# Substitutions in a minibinder against a RimI-like enzyme

The target was the ribosomal protein S18 acetylase RimI-like enzyme from Actinomycetes.

Target sequence: MTVEIRPAVPAEYDAVGELTVEAYSHDGFVRGEYAMTLRAAADRAAKAELWVAADASGLLGTVTYCPVGSVYREIGRDDEGEFRMLGVAGRARGLGIGTALTEHCISRTRELGQRRIVMSSAVYMTTAHRIYERLGFVRLPERDWSPIPGVDLYAFALDL

Starting binder: SREEYRRKIEKYERNYERLLEKVESADSGLQRRIALYRLEANEEYIEELREEIRAEGDEELLERVEEILRRFRELKRRVRRLLR

In silico complex, binder last:
Amino acid sequence: MTVEIRPAVPAEYDAVGELTVEAYSHDGFVRGEYAMTLRAAADRAAKAELWVAADASGLLGTVTYCPVGSVYREIGRDDEGEFRMLGVAGRARGLGIGTALTEHCISRTRELGQRRIVMSSAVYMTTAHRIYERLGFVRLPERDWSPIPGVDLYAFALDL
Amino acid sequence: SREEYRRKIEKYERNYERLLEKVESADSGLQRRIALYRLEANEEYIEELREEIRAEGDEELLERVEEILRRFRELKRRVRRLLR
Repeated sequence: MTVEIRPAVPAEYDAVGELTVEAYSHDGFVRGEYAMTLRAAADRAAKAELWVAADASGLLGTVTYCPVGSVYREIGRDDEGEFRMLGVAGRARGLGIGTALTEHCISRTRELGQRRIVMSSAVYMTTAHRIYERLGFVRLPERDWSPIPGVDLYAFALDL
Repeated sequence: SREEYRRKIEKYERNYERLLEKVESADSGLQRRIALYRLEANEEYIEELREEIRAEGDEELLERVEEILRRFRELKRRVRRLLR
């Protein structure tokens, strides 16, 4: 079974939005306007790069790559890549999809000529942190932040 | 403690600058609603911090937390106008 990583197409946007909300609900609590952000795949595709992992059975996962200038960037500086909203479908967990999507974002950052990729992840998402650490990401504590009180995000970076 | 309160105020000051950037770059109702959600959530906690500092009697920190609360409220009102 061949997994393809490619841009989402418009017909997929609703399914990508639901996949993202469901993946984040599985790993933690998703509430209010944050759920709106996770569901808004069309807006992310228009203002960032919306990528999917897919095979013959359908969508397996998604990630939003946030190039310089995108409103979706949070912690990245102009010389850094950034990705957000990595989600893996429940039926596809344990198949390396999250790793493959992260590796795609690393490759995308290299293609754009940037020397570092960053991301931030909620402190309670320890499984995701293990994936990043295994891929060579290291903590970037000076970029840790909290979009709202009670939601603390650890920043990670990988020099390329 | 005074050091802990100062650190929290500095965090909200950084959050304000980040949110101001988001509001100024927002070009859709969705982006403005996300910013509004973040502004409202921060405001609630800043109000709580203000009451804690008031109870401690620290005039300097009280003035500082009241200033950042005013800024959050002003930006929140601006976003609400943009959504109308």

All structures and effects on binding were computed rather than measured, with each verdict resting on a prediction model's assessment of the interface.

## 1. Position 38

The first design put lysine in place of Arg38, in the binder's second helix. The arginine formed a salt bridge with target Glu74, lay against Pro147 and Ile148, and sat near the target's like-charged Arg84.

It ranked lower than the starting binder, which remained the incumbent. The complex could not be modelled with confidence, so the lysine's contacts were unknown. Since the charge was preserved, arginine's longer reach or flat guanidinium group probably mattered.

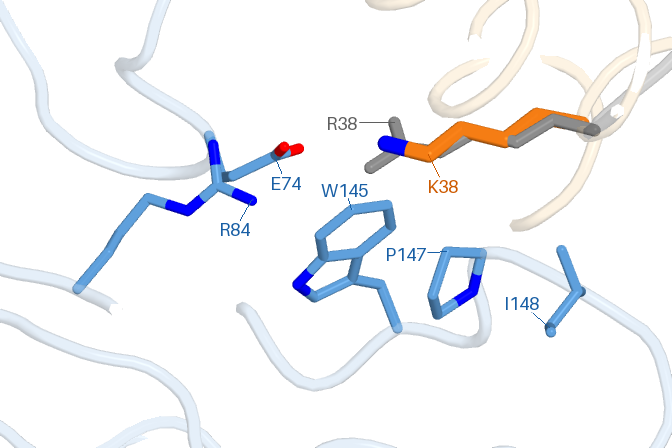
Lysine (orange) in place of binder Arg38 (gray), with target Glu74, Arg84, Trp145, Pro147 and Ile148 in blue. Throughout, dashed lines are the polar contacts of just the one model drawn; the text follows the consensus of the predictions, so the two can differ.

## 2. Position 41

Next came serine in place of Ala41, a second-helix residue resting against target Ile148.

Predicted affinity was essentially unchanged, and the alanine stayed. Serine made the same contact, suggesting that there was room for a hydroxyl but nothing to gain from it.

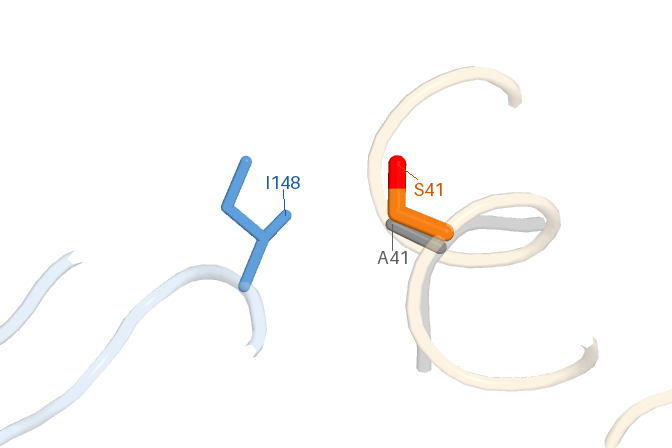
Serine in place of binder Ala41, beside target Ile148.

## 3. Positions 21 and 25

The first helix received arginine in place of Glu21 and methionine in place of Ser25. Glu21 had no consistent partner on the target, and Ser25 only grazed target Val71.

This design ranked far higher and became the incumbent. Met25 settled against Val71, while Arg21 remained free of the target. A longer nonpolar side chain covering the valine was the likeliest explanation, but neither substitution was tested alone, and the charge reversal may also have contributed.

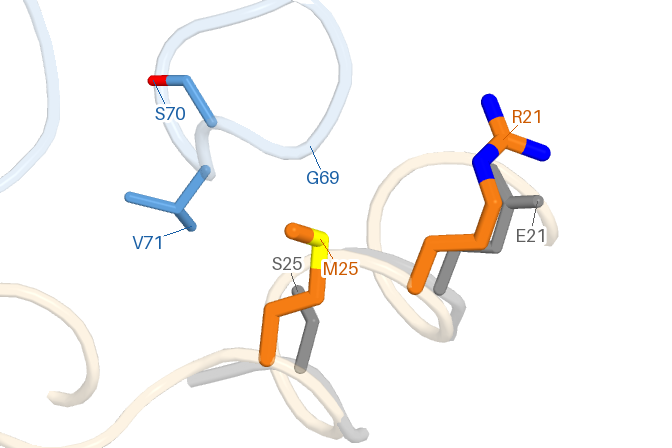
Methionine in place of binder Ser25 and arginine in place of Glu21, with target Gly69, Ser70 and Val71.

## 4. Positions 22, 25 and 37

This design combined asparagine in place of Lys22, glycine in place of Met25 and histidine in place of Tyr37. From the first helix, Lys22 hydrogen-bonded to the backbone of target Val71 and Arg73 and formed a salt bridge with Glu74, near Arg84. Met25 covered target Val71, and Tyr37, in the second helix, touched target Glu33.

The combination was predicted to weaken binding greatly and was dropped. No reliable binding geometry emerged. Asparagine lacks lysine's charge and reach, and glycine removes a side chain while destabilizing helices, so several losses could have added up.

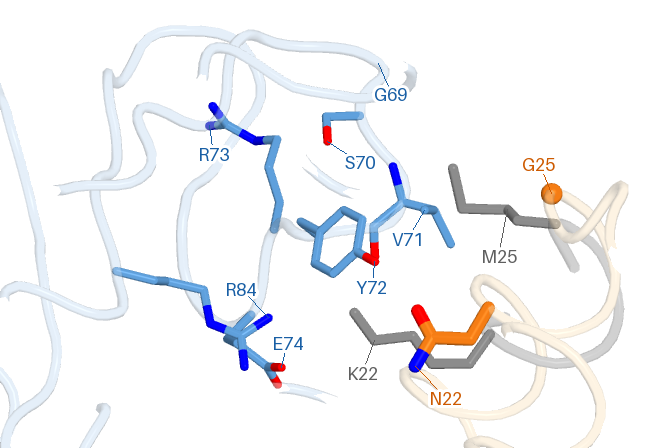
Asparagine in place of binder Lys22 and glycine in place of Met25, with target Gly69 through Glu74 and Arg84.

## 5. Positions 33 and 41

The second helix took phenylalanine in place of Arg33, which leaned on target Met36, and leucine in place of Ala41, which met target Ile148.

Predicted affinity decreased, so the incumbent stood. Both new side chains kept the old partners, leaving the drop unexplained by contacts. Leucine may have crowded a spot that accepted alanine and serine, or losing the arginine may have been costly.

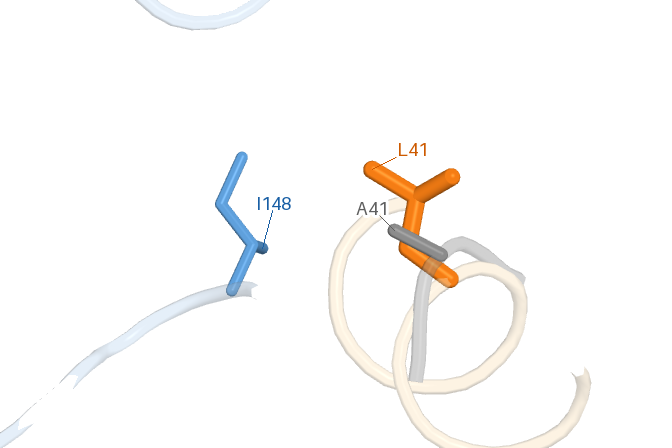
Leucine in place of binder Ala41, beside target Ile148.

## 6. Position 42

The sole substitution was tryptophan in place of Asn42, a second-helix residue that hydrogen-bonded to the backbone of target Pro147.

It was predicted to strengthen binding and was carried forward. Tryptophan preserved the hydrogen bond and spread across the target loop from Ser146 to Pro149. Its indole probably suited this proline-rich stretch by offering both an NH donor and a broad nonpolar face.

Other contacts shifted too. Binder Lys11 gained a hydrogen bond to target Ser146 and a salt bridge with Asp152, while binder Asn15 lost its bond to the Ser146 backbone. Binder Arg38 exchanged its salt bridge with target Glu74 for a hydrogen bond to the Pro147 backbone.

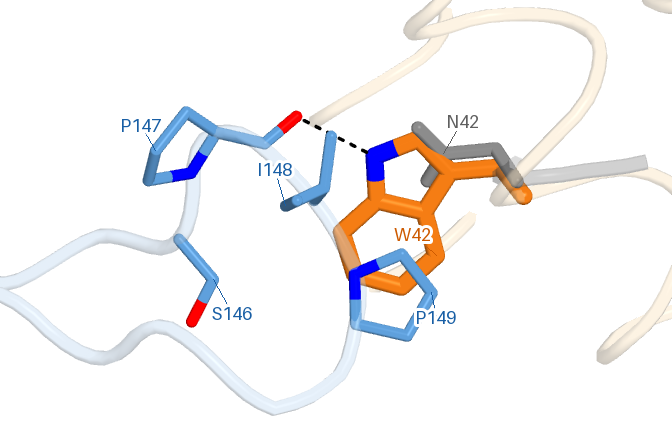
Tryptophan in place of binder Asn42, with target Ser146, Pro147, Ile148 and Pro149.

## 7. Position 45

Farther along the second helix came phenylalanine in place of Tyr45, which rested on target Pro149.

The design ranked about level with the incumbent and was not kept. Phenylalanine met the same proline, so the hydroxyl appeared dispensable.

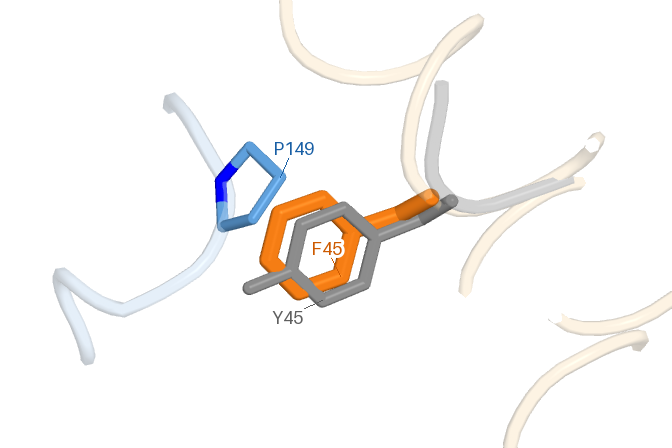
Phenylalanine in place of binder Tyr45, beside target Pro149.

## 8. Position 59

The third helix received proline in place of Glu59, which made no lasting contact with the target.

Predicted affinity hardly moved, and the incumbent stayed. The proline also lay outside the interface. Binder Arg38 regained its salt bridge with target Glu74, without evident benefit.

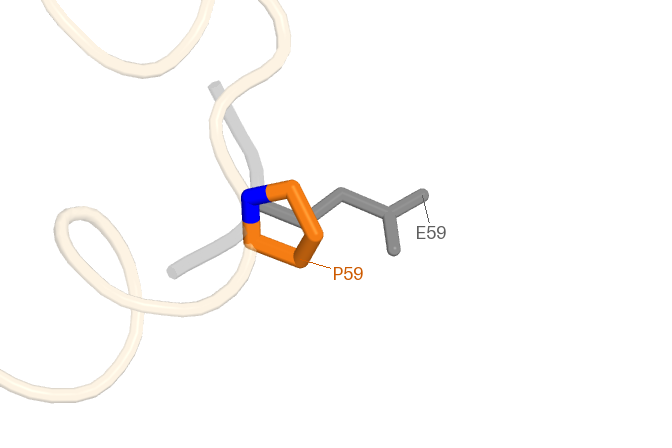
Proline in place of binder Glu59, with no target residue near enough to show.

## 9. Positions 18, 28 and 42

This design carried alanine in place of Arg18, glutamate in place of Ser28 and valine in place of Trp42. Arg18, in the first helix, touched target Trp145 and hydrogen-bonded to the Glu74 backbone. Ser28, in the following loop, hydrogen-bonded to target Lys47, and Trp42 covered target Ser146 through Pro149.

It ranked far lower and was discarded. Ala18 no longer engaged the target, and Val42 merely brushed Pro149. Glu28 formed a salt bridge with Lys47 but approached the target's negatively charged Asp43. Binder Leu30 also lost contact with target Met36, and binder Arg38 its bond to the Pro147 backbone. Lost coverage and charge repulsion were both plausible causes.

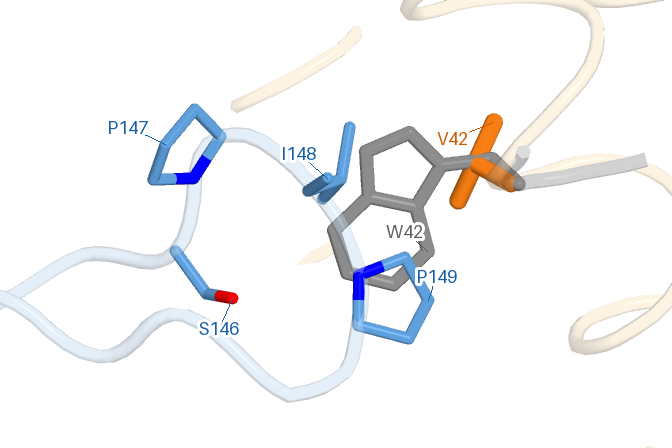
Valine in place of binder Trp42, with target Ser146 through Pro149.

## 10. Positions 28, 29 and 49

Here the binder had asparagine in place of Ser28, alanine in place of Gly29 and threonine in place of Leu49. The loop serine hydrogen-bonded to target Lys47, whereas the other residues, both in the second helix, had no regular target partners.

Predicted affinity increased, making this the incumbent. Asn28 hydrogen-bonded to target Asp43 instead, and Ala29 and Thr49 stayed off the interface. The neutral amide may have suited the aspartate, and alanine may have steadied the start of the helix, but the contributions could not be separated.

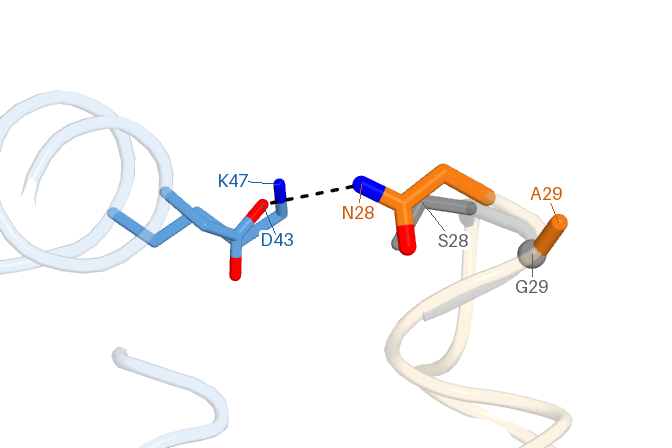
Asparagine in place of binder Ser28 and alanine in place of Gly29, with target Asp43 and Lys47.

## 11. Positions 5, 34 and 45

The substitutions were phenylalanine in place of Tyr5, aspartate in place of Ile34 and phenylalanine in place of Tyr45. Tyr5, in the first helix, lacked a stable target contact. In the second, Ile34 nestled against target Glu33, Met36 and Thr37, and Tyr45 against Pro149.

The ranking was much the same, so none was retained. Phe5 stayed unengaged and Phe45 kept the proline contact, while Asp34 traded packing for a hydrogen bond to Thr37. Binder Leu30 picked up target Ala40, and binder Gln31 lost its hydrogen bond to target Tyr72. Gains and losses may have cancelled.

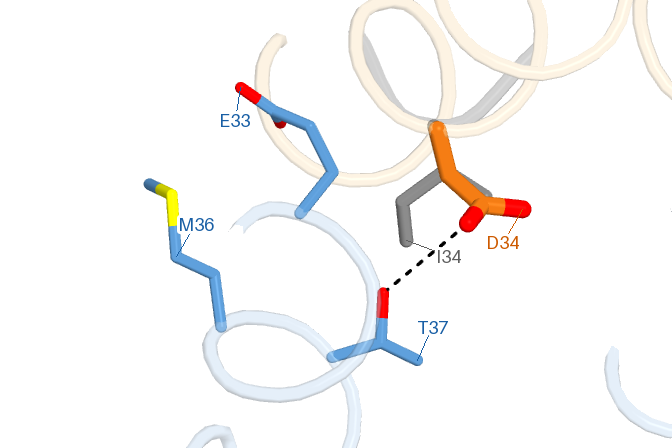
Aspartate in place of binder Ile34, with target Glu33, Met36 and Thr37.

## 12. Positions 24, 45 and 59

Arginine in place of Glu24, in the first helix, accompanied phenylalanine in place of Tyr45 and proline in place of Glu59. Only Tyr45 had consistently touched the target, at Pro149.

No clear change in binding was predicted, and the incumbent remained. Phe45 held the same contact and the others found none, in keeping with designs 7 and 8.

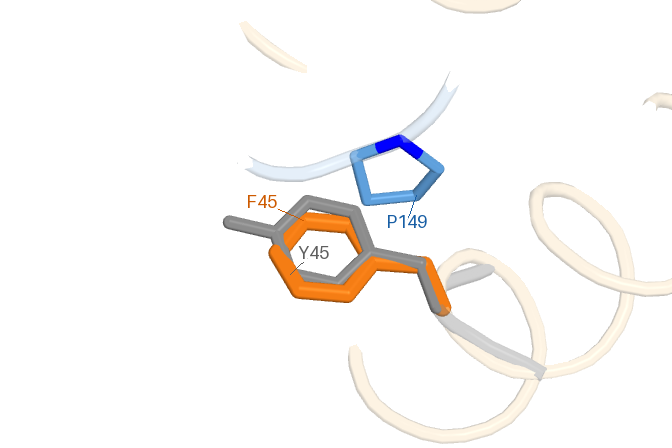
Phenylalanine in place of binder Tyr45, next to target Pro149.

## 13. Positions 56, 62 and 74

This design put alanine in place of Glu56 in the second helix, with methionine in place of Leu62 and alanine in place of the binder's own Glu74 in the third. None had a persistent target contact.

It ranked alongside the incumbent without replacing it. The new residues were equally uninvolved, which probably explained their small effect.

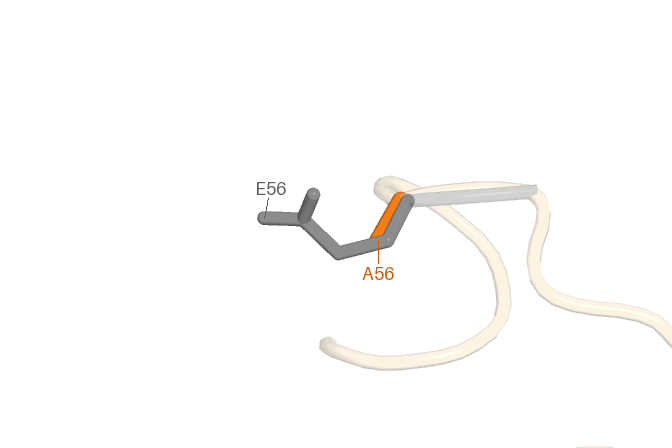
Alanine in place of binder Glu56, with no target residue close enough to draw.

## 14. Positions 22 and 30

Arginine in place of Lys22 was paired with proline in place of Leu30. Lys22 engaged target Glu74 and the backbone of Val71 and Arg73. Leu30, early in the second helix, lay against target Asp43.

Predicted affinity decreased sharply, and both were dropped. Arg22 kept the Glu74 salt bridge, still near target Arg84, but lost the backbone hydrogen bonds, and Pro30 had no dependable contact. Lysine's compact ammonium group may have fitted that backbone better, although proline could also have disturbed the helix.

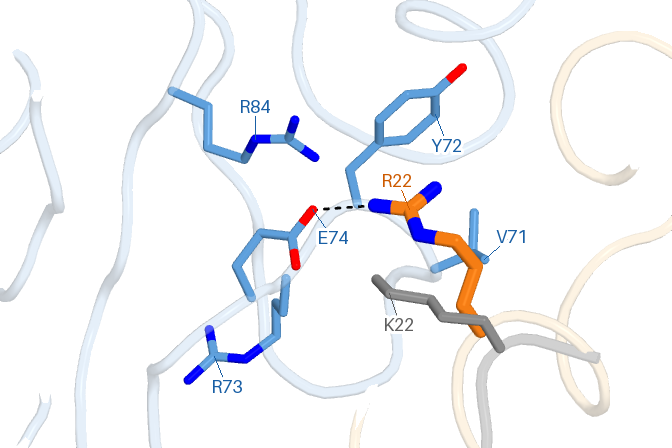
Arginine in place of binder Lys22, with target Val71 through Glu74 and Arg84.

## 15. Positions 30, 31 and 38

The second helix received phenylalanine in place of Leu30, methionine in place of Gln31 and methionine in place of Arg38. Leu30 touched target Asp43, while Gln31 hydrogen-bonded to target Asp43 and Tyr72 and contacted Val71. Arg38 lay against target Glu33, Pro147 and Ile148, paired with Glu74 and bonded to the Pro147 backbone.

The design ranked far lower, leaving the incumbent in place. Phe30 met target Met36, Thr37 and Ala40; Met31 met target Lys47, Val71 and Tyr72; and Met38 stayed on Pro147 and Ile148. However, the replaced residues' polar bonds disappeared, as did binder Lys22's backbone bonds, although binder Asn15 regained its bond to target Ser146. Nonpolar contact apparently could not compensate.

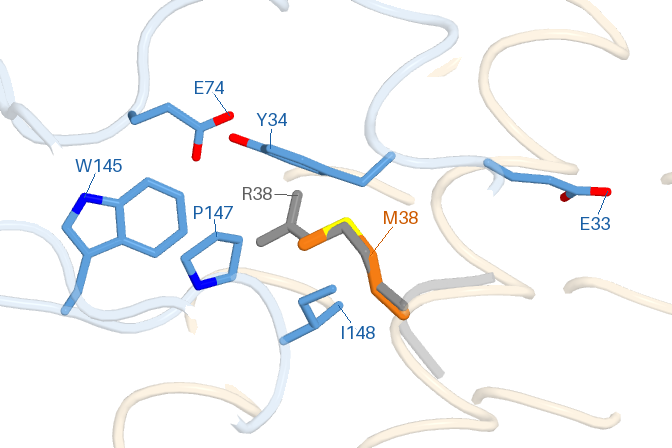
Methionine in place of binder Arg38, with target Glu33, Tyr34, Glu74, Trp145, Pro147 and Ile148.

## What the predictions favored

Design 10 was the best overall and ranked far higher than the start. It carried Arg21, Met25, Asn28, Ala29, Trp42 and Thr49.

Final binder: SREEYRRKIEKYERNYERLLRKVEMADNALQRRIALYRLEAWEEYIEETREEIRAEGDEELLERVEEILRRFRELKRRVRRLLR

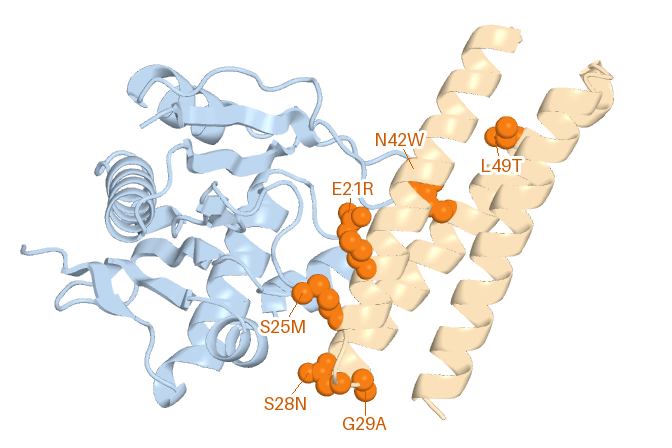
The final complex, with the target pale blue, the binder pale orange and side chains that differ from the start as orange spheres.

The predictions favored broad coverage of the target's Ser146 to Pro149 loop. Tryptophan at binder position 42 was the only gain isolated to one substitution, and it sat between a small residue at 41 and an aromatic ring at 45. Methionine at 25, over target Val71, probably helped as well.

The preferred binder also kept its polar contacts: Lys22 and Arg38 around target Glu74, Arg18 beside target Trp145, and neutral amides at 28 and 31 facing target Asp43. Binder Lys11 and Asp27 formed salt bridges with target Asp152 and Lys47, respectively, but were never varied.

Lysine at 38 was disfavored on its own. On evidence from combinations only, the predictions also argued against replacing Lys22, shrinking 18, 25 or 42, enlarging 41 to leucine, placing an acid at 28 or proline at 30, and trading the polar side chains at 31 and 38 for nonpolar ones.